# Supplementary Note: A Nanobody Interface on an Archaeal TFIIB Cyclin-Like Domain

Target, the TFIIB cyclin-like domain-containing protein from a Nitrosopumilales archaeon, numbered along the chain shown: MVIELDIRIPTVDPIKCIARIANQINLNQKIKQKAIKIMNAAIKSALSAGKSPMGLAASTLYLSCLINGCNNMGQTVFAQTAGVTEVTIRNICKNLRNHLDLS

Starting nanobody, numbered the same way: QVQLVESGGGLVQAGGSLRLSCAASGSISNADRIGWYRQAPGKQRELVAAIIIFFDTVYADSVKGRFTISRDNAKNTVYLQMNSLKPGDTAVYYCNLFQEPGGQVYNYWGQGTQVTVSS

Predicted structure:
């Protein structure tokens, strides 16, 4: 018997998670693109290890919104959409900001 | 409700400096973002400089190296030091506080202060 269900779980791509969340709450392409840029930098710097793909995606989108001047999207919307806690988002954001240049 | 009051605007020659202040009537220490937008006549309001969560700063490309944002949490005040001013910096400058206390988004704006840079 071939067990193939686990392959689908490990293929959860954090970039696809960004697209899923952004589409669900209708974020524009500029915000999505900046979030992807932050995510790629985090992966390159090994900051993604041990963090949920949805938590990372929510956090990069939240940071992208702040950087791009969004005035109506807070941590709660991203946490609820991604199925994570606001604490998770804040902890990931703190880790990313301490180790990455997000400008 | 938080009130934001800007001060420090005015007329200045190109190459000069101004320092803007924004006094908040409430705490700014837990702000998701606090900073400055500007709007020139006929243009869209744009983010100029902000302090975002965990005290990181962001700047518009057009002001990097010339403008410095800072804050004093004890005074609930944010500052924008504007150096090497150019006529293209002429705009109304607005203080903005974005925060989510208790899970609700609040977005506060000041009434703005005019900055005019003459050639």
């Amino acid at each position: 018997m071939v067990i193939e269900l686990d392959i689908r779980i490990p293929t959860v791509d954090p970039i696809k998670c960004i697209a899923r969340i952004a589409n669900q709450i209708n974020l524009n392409q500029k915000i999505k693109q900046k979030a992807i840029k932050i995510m790629n930098a985090a992966i390159k710097s090994a900051l993604s290890a041990g963090k949920s793909p949805m938590g990372l995606a929510a956090s990069t989108l939240y940071l992208s919104c702040l950087i791009n001047g969004c005035n109506n999207m807070g941590q709660t919307v991203f946490a609820q959409t991604a199925g994570v806690t606001e604490v998770t988002i804040r902890n990931i954001c703190k880790n990313l900001r301490n180790h990455l240049d997000l400008s | 409700q938080v009130q934001l009051v800007e001060s420090g605007g005015g007329l200045v020659q190109a190459g000069g400096s101004l320092r803007l202040s924004c006094a908040a009537s409430g705490s700014i220490s837990n702000a998701d973002r606090i900073g400055w937008y500007r709007q020139a006549p006929g243009k869209q309001r744009e983010l100029v400089a902000a302090i975002i969560i965990f005290f990181d700063t962001v700047y518009a490309d057009s002001v990097k190296g010339r403008f410095t944002i800072s804050r004093d949490n004890a005074k609930n005040t944010v500052y924008l030091q504007m150096n090497s001013l150019k006529p293209g910096d002429t705009a109304v400058y607005y203080c903005n506080l974005f925060q989510e206390p208790g899970g609700q988004v609040y977005n506060y704006w000041g009434q703005g202060t005019q900055v005019t840079v003459s050639s």

The structures and binding outcomes described here were all computed by a structure prediction model; none was measured.

## The Leu66 surface and its surroundings

The first variant carried two swaps, I52L in CDR2 and N107S in CDR3. The binder's predicted grip on the target was thereby kept as it was, and the starting design remained the current lead. Binder Ile52 had rested against target Leu66, and Leu52 did the same. Binder Asn107 had lain against target Asn71; Ser107 stayed there and added a hydrogen bond. Tyr37 of the binder lost its own hydrogen bond to Asn71. Both swaps preserved side-chain character, hydrophobic for hydrophobic and polar for polar, which probably explains the unchanged outcome.

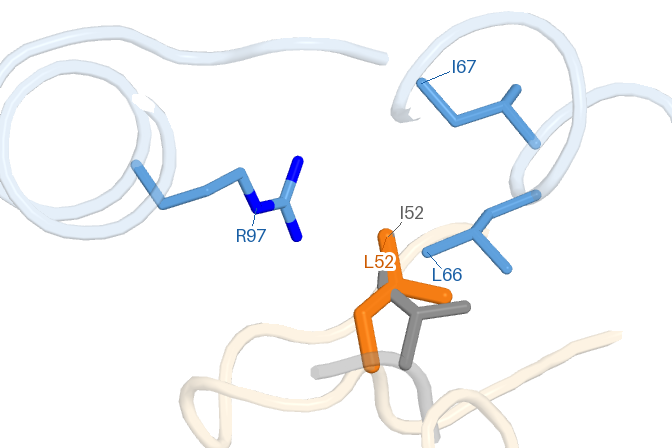
Close-up of I52L, with the old side chain in gray, the new one in orange and target residues Leu66, Ile67 and Arg97 in blue. The close-ups each come from a single predicted structure, whose polar contacts are dashed; the discussion ignores those that don't recur across predictions.

The next variant tested D32E in CDR1. Once it was introduced, the binder became, by prediction, neither tighter nor weaker, and the lead was unchanged. Binder Asp32 had formed a hydrogen bond to target Tyr62. Glu32 kept that bond, added another to Gln75 and formed a salt bridge with Arg90. The negative charge was conserved and its reach extended, yet the contacts did not show why these additions brought no predicted gain.

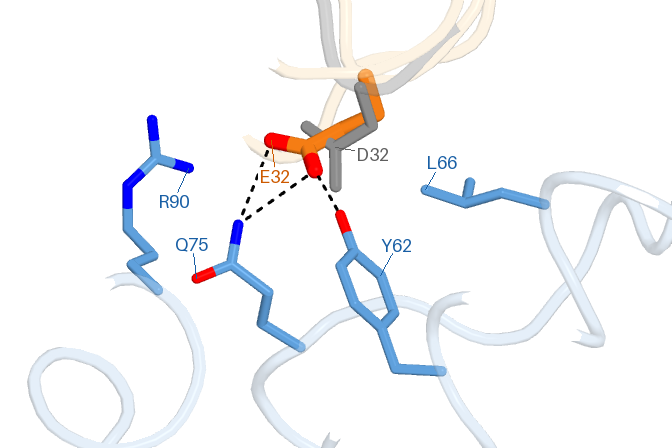
Close-up of D32E with target residues Tyr62, Leu66, Gln75 and Arg90.

A single swap in CDR3, G103S, followed. Carrying it, the modelled complex appeared about as stable as the current lead, which stayed in place. Binder Gly103 had only grazed target Thr76, and Ser103 only grazed Thr76 and Glu86. With a small residue replacing a smaller one at the margin of the interface, there was probably little contact to win or lose.

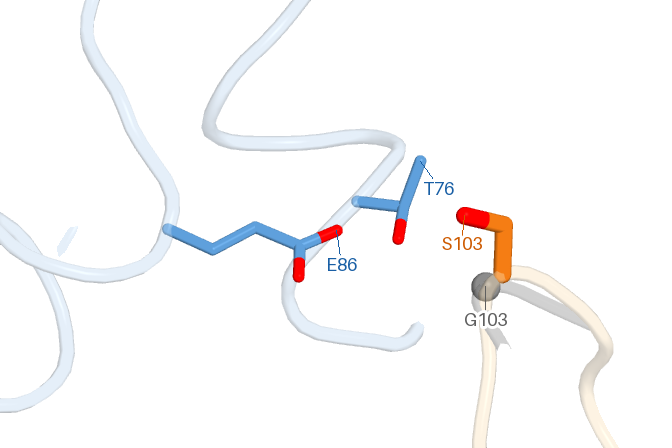
Close-up of G103S with target residues Thr76 and Glu86.

## The CDR3 flank and the CDR2 tip

Three swaps were then combined: D56E in CDR2, with E100Y and V105S in CDR3. Together they were predicted to compromise affinity for the target, and the lead was retained. Binder Glu100 had hydrogen-bonded to the side chain of target Thr76 and to the backbone of Gln75 and Thr76. Tyr100 kept a bond to Thr76, gained one to Glu86 and lay against Gln75 and Glu86, but lost the backbone bonds. Asp56 had rested against target Arg97, whereas Glu56 ended near the like-charged Asp101. Val105 gave up its contact with Asn72, as Ser105 only skimmed Gly74. Fewer polar bonds from position 100 may have contributed, but the swaps were not separated.

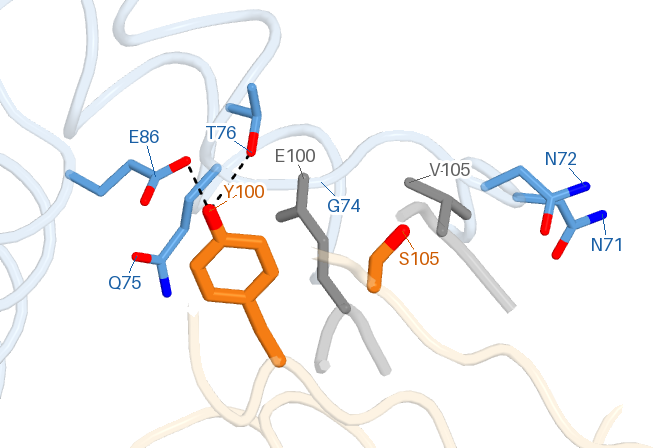
Close-up of E100Y and V105S with target residues Asn71, Asn72, Gly74, Gln75, Thr76 and Glu86.

The following variant paired I53V in CDR2 with V105T in CDR3. Predicted binding of the target deteriorated, so neither swap was carried forward. Val53 still lay against target Tyr62 and Leu66, as Ile53 had. Thr105 made only marginal contact with Asn72 and Gly74, where Val105 had rested firmly against Asn72. Binder Phe98 gained contacts with the same two target residues. A plausible reason for the loss is reduced hydrophobic surface, since valine is smaller than isoleucine and threonine more polar than valine; the pair left their shares unresolved.

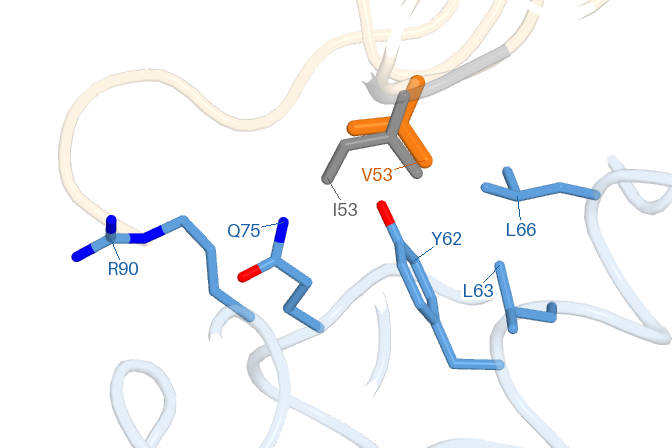
Close-up of I53V with target residues Tyr62, Leu63, Leu66, Gln75 and Arg90.

The lead was next altered by I52V and I53Y in CDR2 and F98Y in CDR3. Its predicted grip on the target was thereby tightened, and all three swaps were carried into a new lead. Val52 kept the contact with target Leu66. Ile53 had covered Tyr62 and Leu66; Tyr53 instead made a hydrogen bond to Arg97 through its own backbone. Tyr98 stayed against Leu66 and Asn71, and exchanged its contact with the Met73 side chain for a hydrogen bond to the Met73 backbone. Nearby, Phe54 reached Tyr62, and Phe55 reached Ile67 and Leu102, while Asp32 and Glu100 lost some hydrogen bonds. At position 98, an aromatic ring with a polar hydroxyl probably suited a surface that was part hydrophobic and part polar, though the gain belonged to the trio.

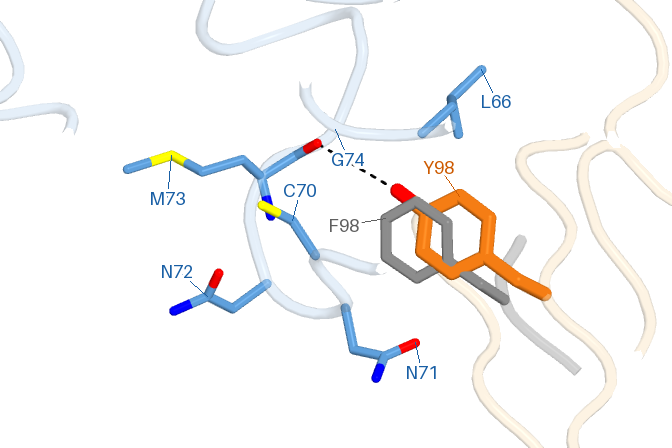
Close-up of F98Y with target residues Leu66, Cys70, Asn71, Asn72, Met73 and Gly74.

## The CDR2 aromatic residues and CDR1

From this lead, F54L and V58T in CDR2 were combined with G103P in CDR3. Once they were introduced, the binder became a much weaker one by prediction, and the lead stood. Phe54 had lain across target Tyr62, Arg90, Cys93 and Lys94; Leu54 held no lasting contact. Thr58 still touched Ile67, as Val58 had. Gly103 had made a backbone hydrogen bond to Thr76, which was absent with Pro103, and the backbone bond from Tyr53 to Arg97 also disappeared. Loss of the aromatic surface at position 54 was a likely contributor, but the proline may have mattered too.

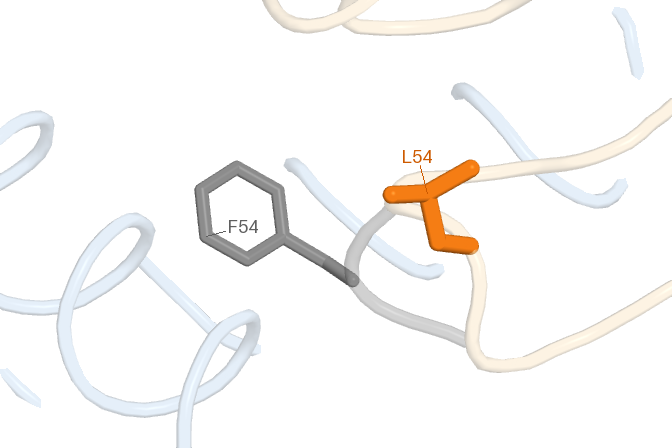
Close-up of F54L with the old binder laid onto the new pose, where no target residue was close enough to be drawn.

D32E was then introduced into the lead that already held Val52, Tyr53 and Tyr98. Carrying it, the modelled complex appeared more stable than the current lead, and Glu32 was carried forward. In this setting Asp32 already formed a salt bridge with target Arg90, and Glu32 preserved it. The one recorded addition was a hydrogen bond from binder Glu100 to Gln75. The same swap had been neutral in the starting design, so its predicted value appeared to depend on the surrounding residues. The contacts explained the gain only in part.

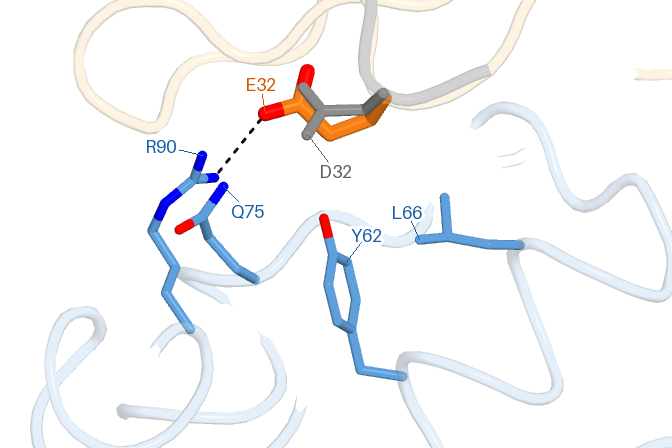
Close-up of D32E with target residues Tyr62, Leu66, Gln75 and Arg90.

The next variant changed neighbouring CDR2 residues, F54L and F55R. The two mutations were predicted to compromise affinity for the target, and the lead was kept. Leu54 had no steady partner in place of the four target residues beneath Phe54. Phe55 had rested against Ile67, Leu102 and Ser103; Arg55 moved to Arg97, touching it and hydrogen-bonding to its backbone. The Glu32 salt bridge with Arg90 was lost as well. Placing one arginine beside another probably carried an electrostatic cost, though the swap at position 54 clouded the comparison.

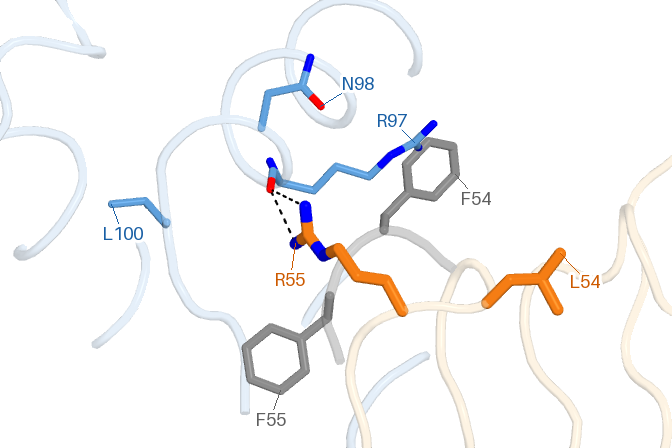
Close-up of F54L and F55R with the old binder laid onto the new pose and target residues Arg97, Asn98 and Leu100.

F54E in CDR2 was then tried with N107T in CDR3. Predicted binding of the target deteriorated sharply, and the lead did not change. Thr107 reproduced both contacts of Asn107, a hydrogen bond to the backbone of target Asn71 and packing against that residue. Glu54 made no steady contact, even though Arg90 and Lys94 had lain under Phe54. The Glu32 salt bridge with Arg90 also vanished. Because position 107 kept its contacts, the damage more likely came from replacing an aromatic ring with a charged chain, but the pair did not prove it.

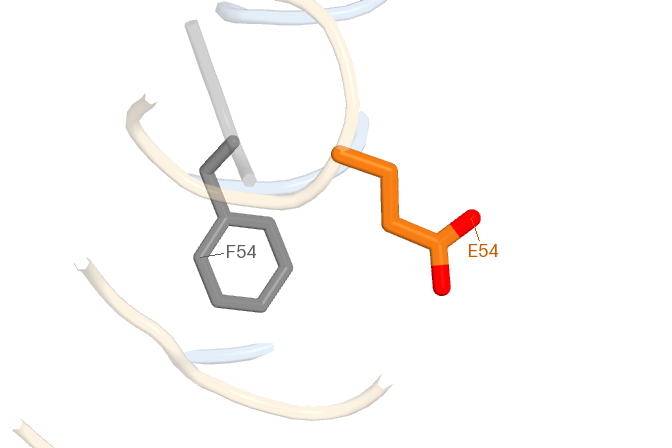
Close-up of F54E with the old binder laid onto the new pose, where no target residue was close enough to be drawn.

The binder was next altered by F55W and D56S in CDR2 and G103L in CDR3. Its predicted grip on the target was thereby greatly loosened, and the lead remained. Trp55 touched target Arg97 and Leu102 but left Ile67 and Ser103. Ser56 came to rest against Leu102, where Asp56 had barely brushed Ser103. Leu103 lay against Glu86, and the backbone hydrogen bond of Gly103 to Thr76 was gone. The added bulk at positions 55 and 103 may have disturbed the fit, but three simultaneous swaps prevented a firmer assignment.

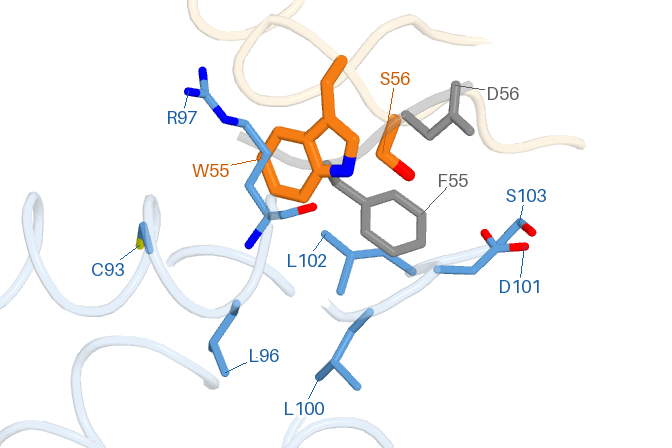
Close-up of F55W and D56S with the old binder laid onto the new pose and target residues Cys93, Leu96, Arg97, Leu100, Asp101, Leu102 and Ser103.

## Arg33 and the CDR3 contacts

A single swap in CDR1, R33I, came next. Once it was introduced, the binder became far weaker by prediction, and Arg33 was kept. Arg33 had hydrogen-bonded to the backbone of target Leu66 and Cys70 and to Asn71, while lying against Gly69. The model found no reliable placement for the variant, so its new contacts could not be interpreted. Isoleucine has no polar group in its side chain to replace those hydrogen bonds, which probably accounts for the loss.

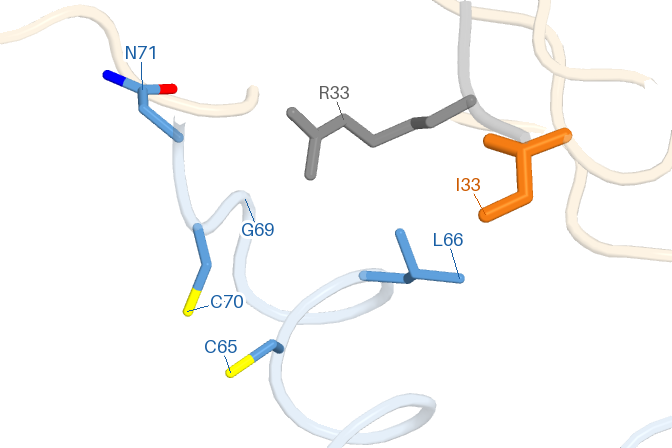
Close-up of R33I with target residues Cys65, Leu66, Gly69, Cys70 and Asn71.

F54I in CDR2 was then combined with E100A in CDR3. Carrying both, the modelled complex appeared far less stable than the current lead, which was retained. Phe54 had covered Tyr62, Arg90, Cys93 and Lys94 of the target. Glu100 had hydrogen-bonded to Tyr62 and to both the side chain and backbone of Gln75, and had touched Gly74. The variant's placement was too uncertain for its contacts to be read. Removing an aromatic ring and a charged, hydrogen-bonding side chain together plausibly cost a great deal, in unknown proportions.

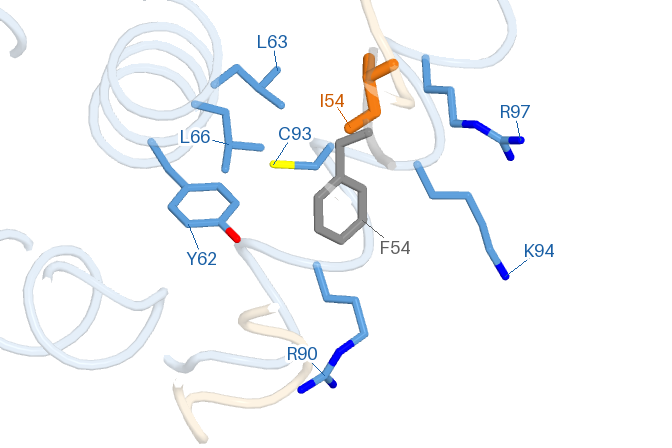
Close-up of F54I with target residues Tyr62, Leu63, Leu66, Arg90, Cys93, Lys94 and Arg97.

Y98F in CDR3 was tested alone. The mutation was predicted to compromise affinity for the target severely, and Tyr98 stayed in the lead. Phe98 still lay against target Leu66 but shifted from Asn71 to Asn72. Elsewhere, Arg33 lost its hydrogen bond to Asn71, Glu100 lost one to Gln75, and Phe54 no longer touched Lys94. The swap removed only a hydroxyl group, so a polar ring probably suited this asparagine-rich loop better; the contacts did not fully explain so large a drop.

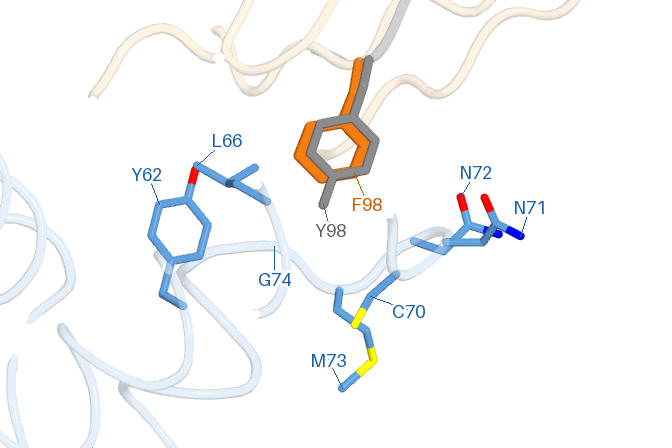
Close-up of Y98F with target residues Tyr62, Leu66, Cys70, Asn71, Asn72, Met73 and Gly74.

The next variant joined two CDR3 swaps, Y98I and G103R. Predicted binding of the target again deteriorated greatly, and neither was carried forward. Tyr98 had rested against Leu66 and Asn71, and Gly103 had made its backbone hydrogen bond to Thr76. No dependable placement emerged for the variant, leaving the fate of these contacts unknown. Isoleucine lacks both the ring and the hydroxyl of tyrosine, a likely handicap, but the effect of Arg103 was not isolated.

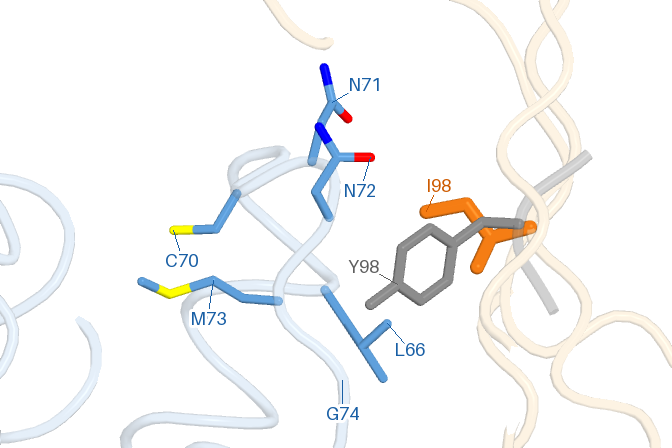
Close-up of Y98I with target residues Leu66, Cys70, Asn71, Asn72, Met73 and Gly74.

## The CDR2 edge near Leu102

The lead was then altered by F55Y and D56G, adjacent swaps in CDR2. Its predicted grip on the target was thereby tightened, and both were carried into a new lead. Tyr55 kept the contacts of Phe55 with target Ile67 and Leu102, gave up Ser103 and added a hydrogen bond to the backbone of Leu102. Asp56 had barely met Ser103, and Gly56 made no steady contact. Binder Tyr53 also came to lie against Arg97. The pair alone did not show which swap mattered.

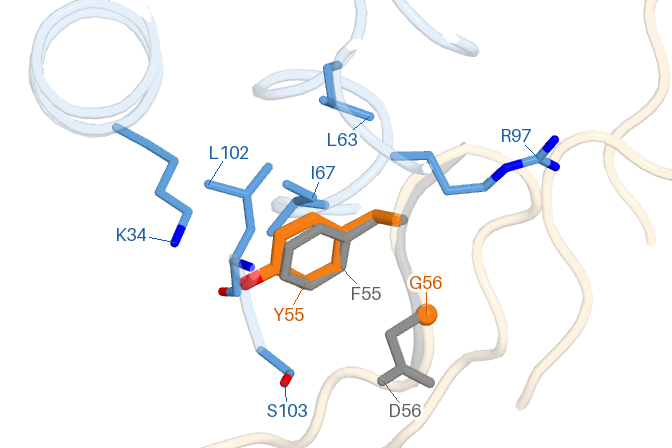
Close-up of F55Y and D56G with target residues Lys34, Leu63, Ile67, Arg97, Leu102 and Ser103.

Y55F followed, restoring phenylalanine while leaving Gly56 in place. Once it was introduced, the binder became, by prediction, neither tighter nor weaker, and the lead kept Tyr55. Phe55 held the contacts with target Ile67 and Leu102 but lost the hydrogen bond to the Leu102 backbone. The aromatic ring therefore seemed to matter more than its hydroxyl, and the preceding gain probably owed more to D56G than to F55Y.

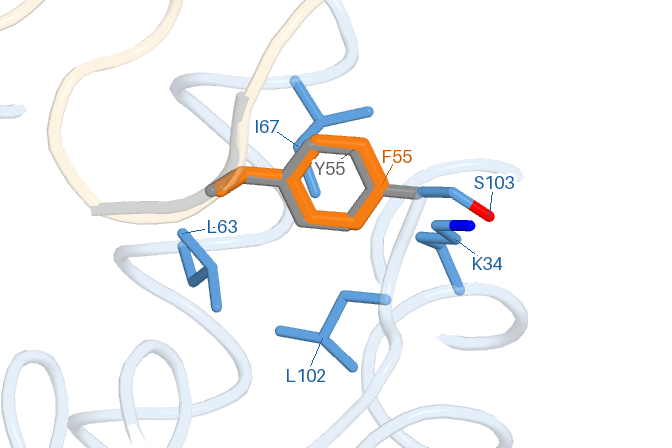
Close-up of Y55F with target residues Lys34, Leu63, Ile67, Leu102 and Ser103.

E32D in CDR1 and V52I in CDR2 were then made together, returning both positions to their starting residues. Carrying them, the modelled complex appeared less stable than the current lead, so Glu32 and Val52 were kept. Asp32 retained the salt bridge with target Arg90. Ile52 stayed against Leu66 and also reached Ile67, while Tyr37 and Leu47 gained contact with Gly69. Nothing in these contacts explained the loss, and the two swaps were not separated.

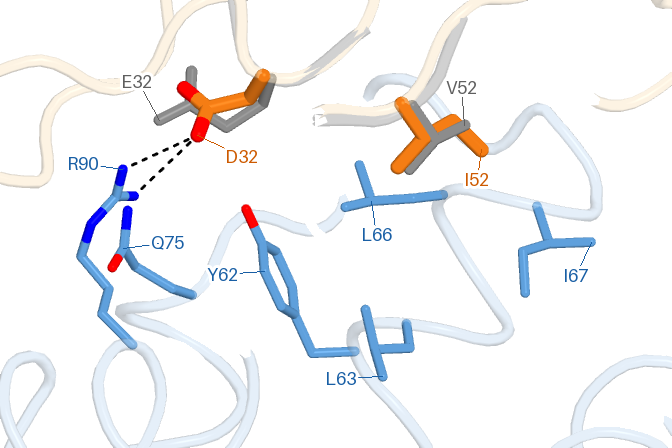
Close-up of E32D and V52I with target residues Tyr62, Leu63, Leu66, Ile67, Gln75 and Arg90.

Another variant combined R33L in CDR1, Y55R in CDR2 and N96V in CDR3. The three mutations were predicted to compromise affinity for the target severely, and none was adopted. Arg33 had supplied hydrogen bonds to Leu66, Cys70 and Asn71, and Tyr55 had covered Ile67 and Leu102; Asn96 had merely grazed Asn71. The variant had no trustworthy placement from which to read new contacts. Loss of the polar Arg33 side chain was a likely contributor, consistent with R33I, but the shares of the other swaps stayed unknown.

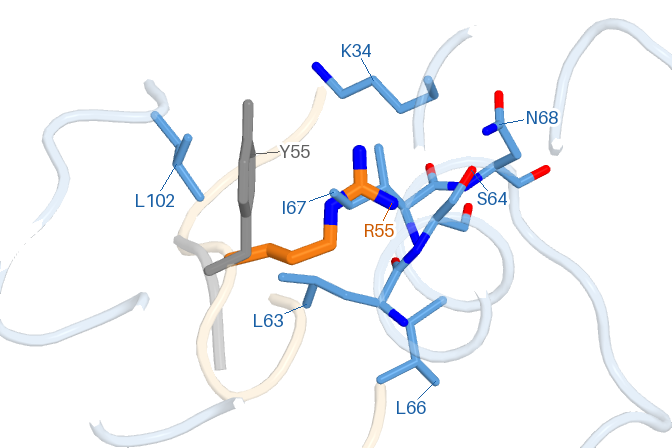
Close-up of Y55R, laid onto the earlier design's pose, with target residues Lys34, Leu63, Ser64, Leu66, Ile67, Asn68 and Leu102.

## The complete interface

The overall best was the lead established by F55Y and D56G. It also carried D32E, I52V, I53Y and F98Y, and was predicted to bind far better than the starting nanobody.

Final nanobody: QVQLVESGGGLVQAGGSLRLSCAASGSISNAERIGWYRQAPGKQRELVAAIVYFYGTVYADSVKGRFTISRDNAKNTVYLQMNSLKPGDTAVYYCNLYQEPGGQVYNYWGQGTQVTVSS

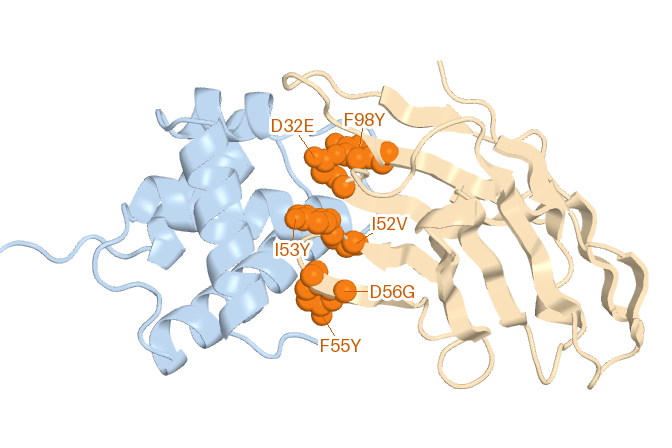
The whole final complex, with the target in pale blue, the binder in pale orange and the side chains that differ from the start as orange spheres.

## What this target wants from a binder

The predictions favor a polar anchor at the centre, surrounded by aromatic residues. Arg33 had the clearest case: R33I alone was severely damaging, so this position calls for a side chain able to hydrogen-bond around Leu66, Cys70 and Asn71. Tyrosine is favored at position 98, where removing only the hydroxyl was costly in the improved design.

Position 54 appears to need phenylalanine over Tyr62, Arg90, Cys93 and Lys94. Leucine, isoleucine and glutamate all accompanied losses, though never alone. Position 55 favors a phenylalanine or tyrosine ring against Ile67 and Leu102; arginine and tryptophan appeared only in weaker combinations. Beside it, glycine at position 56 is favored over aspartate, with some doubt.

A negative charge at position 32 suits Arg90, and glutamate is preferred in the improved setting. Glu100 is worth keeping for its bonds around Gln75, although its replacements were tested only in company. Position 52 calls for a modest hydrophobic residue against Leu66, with no firm ranking among those tried. Serine or threonine at position 107 can preserve contact with Asn71.

At position 103, small residues are the safer choice: serine was neutral in the starting design, while proline, leucine and arginine all occurred in much weaker combinations. Above all, the predictions favor avoiding the loss of Arg33, of the Tyr98 hydroxyl, or of the aromatic ring at position 54.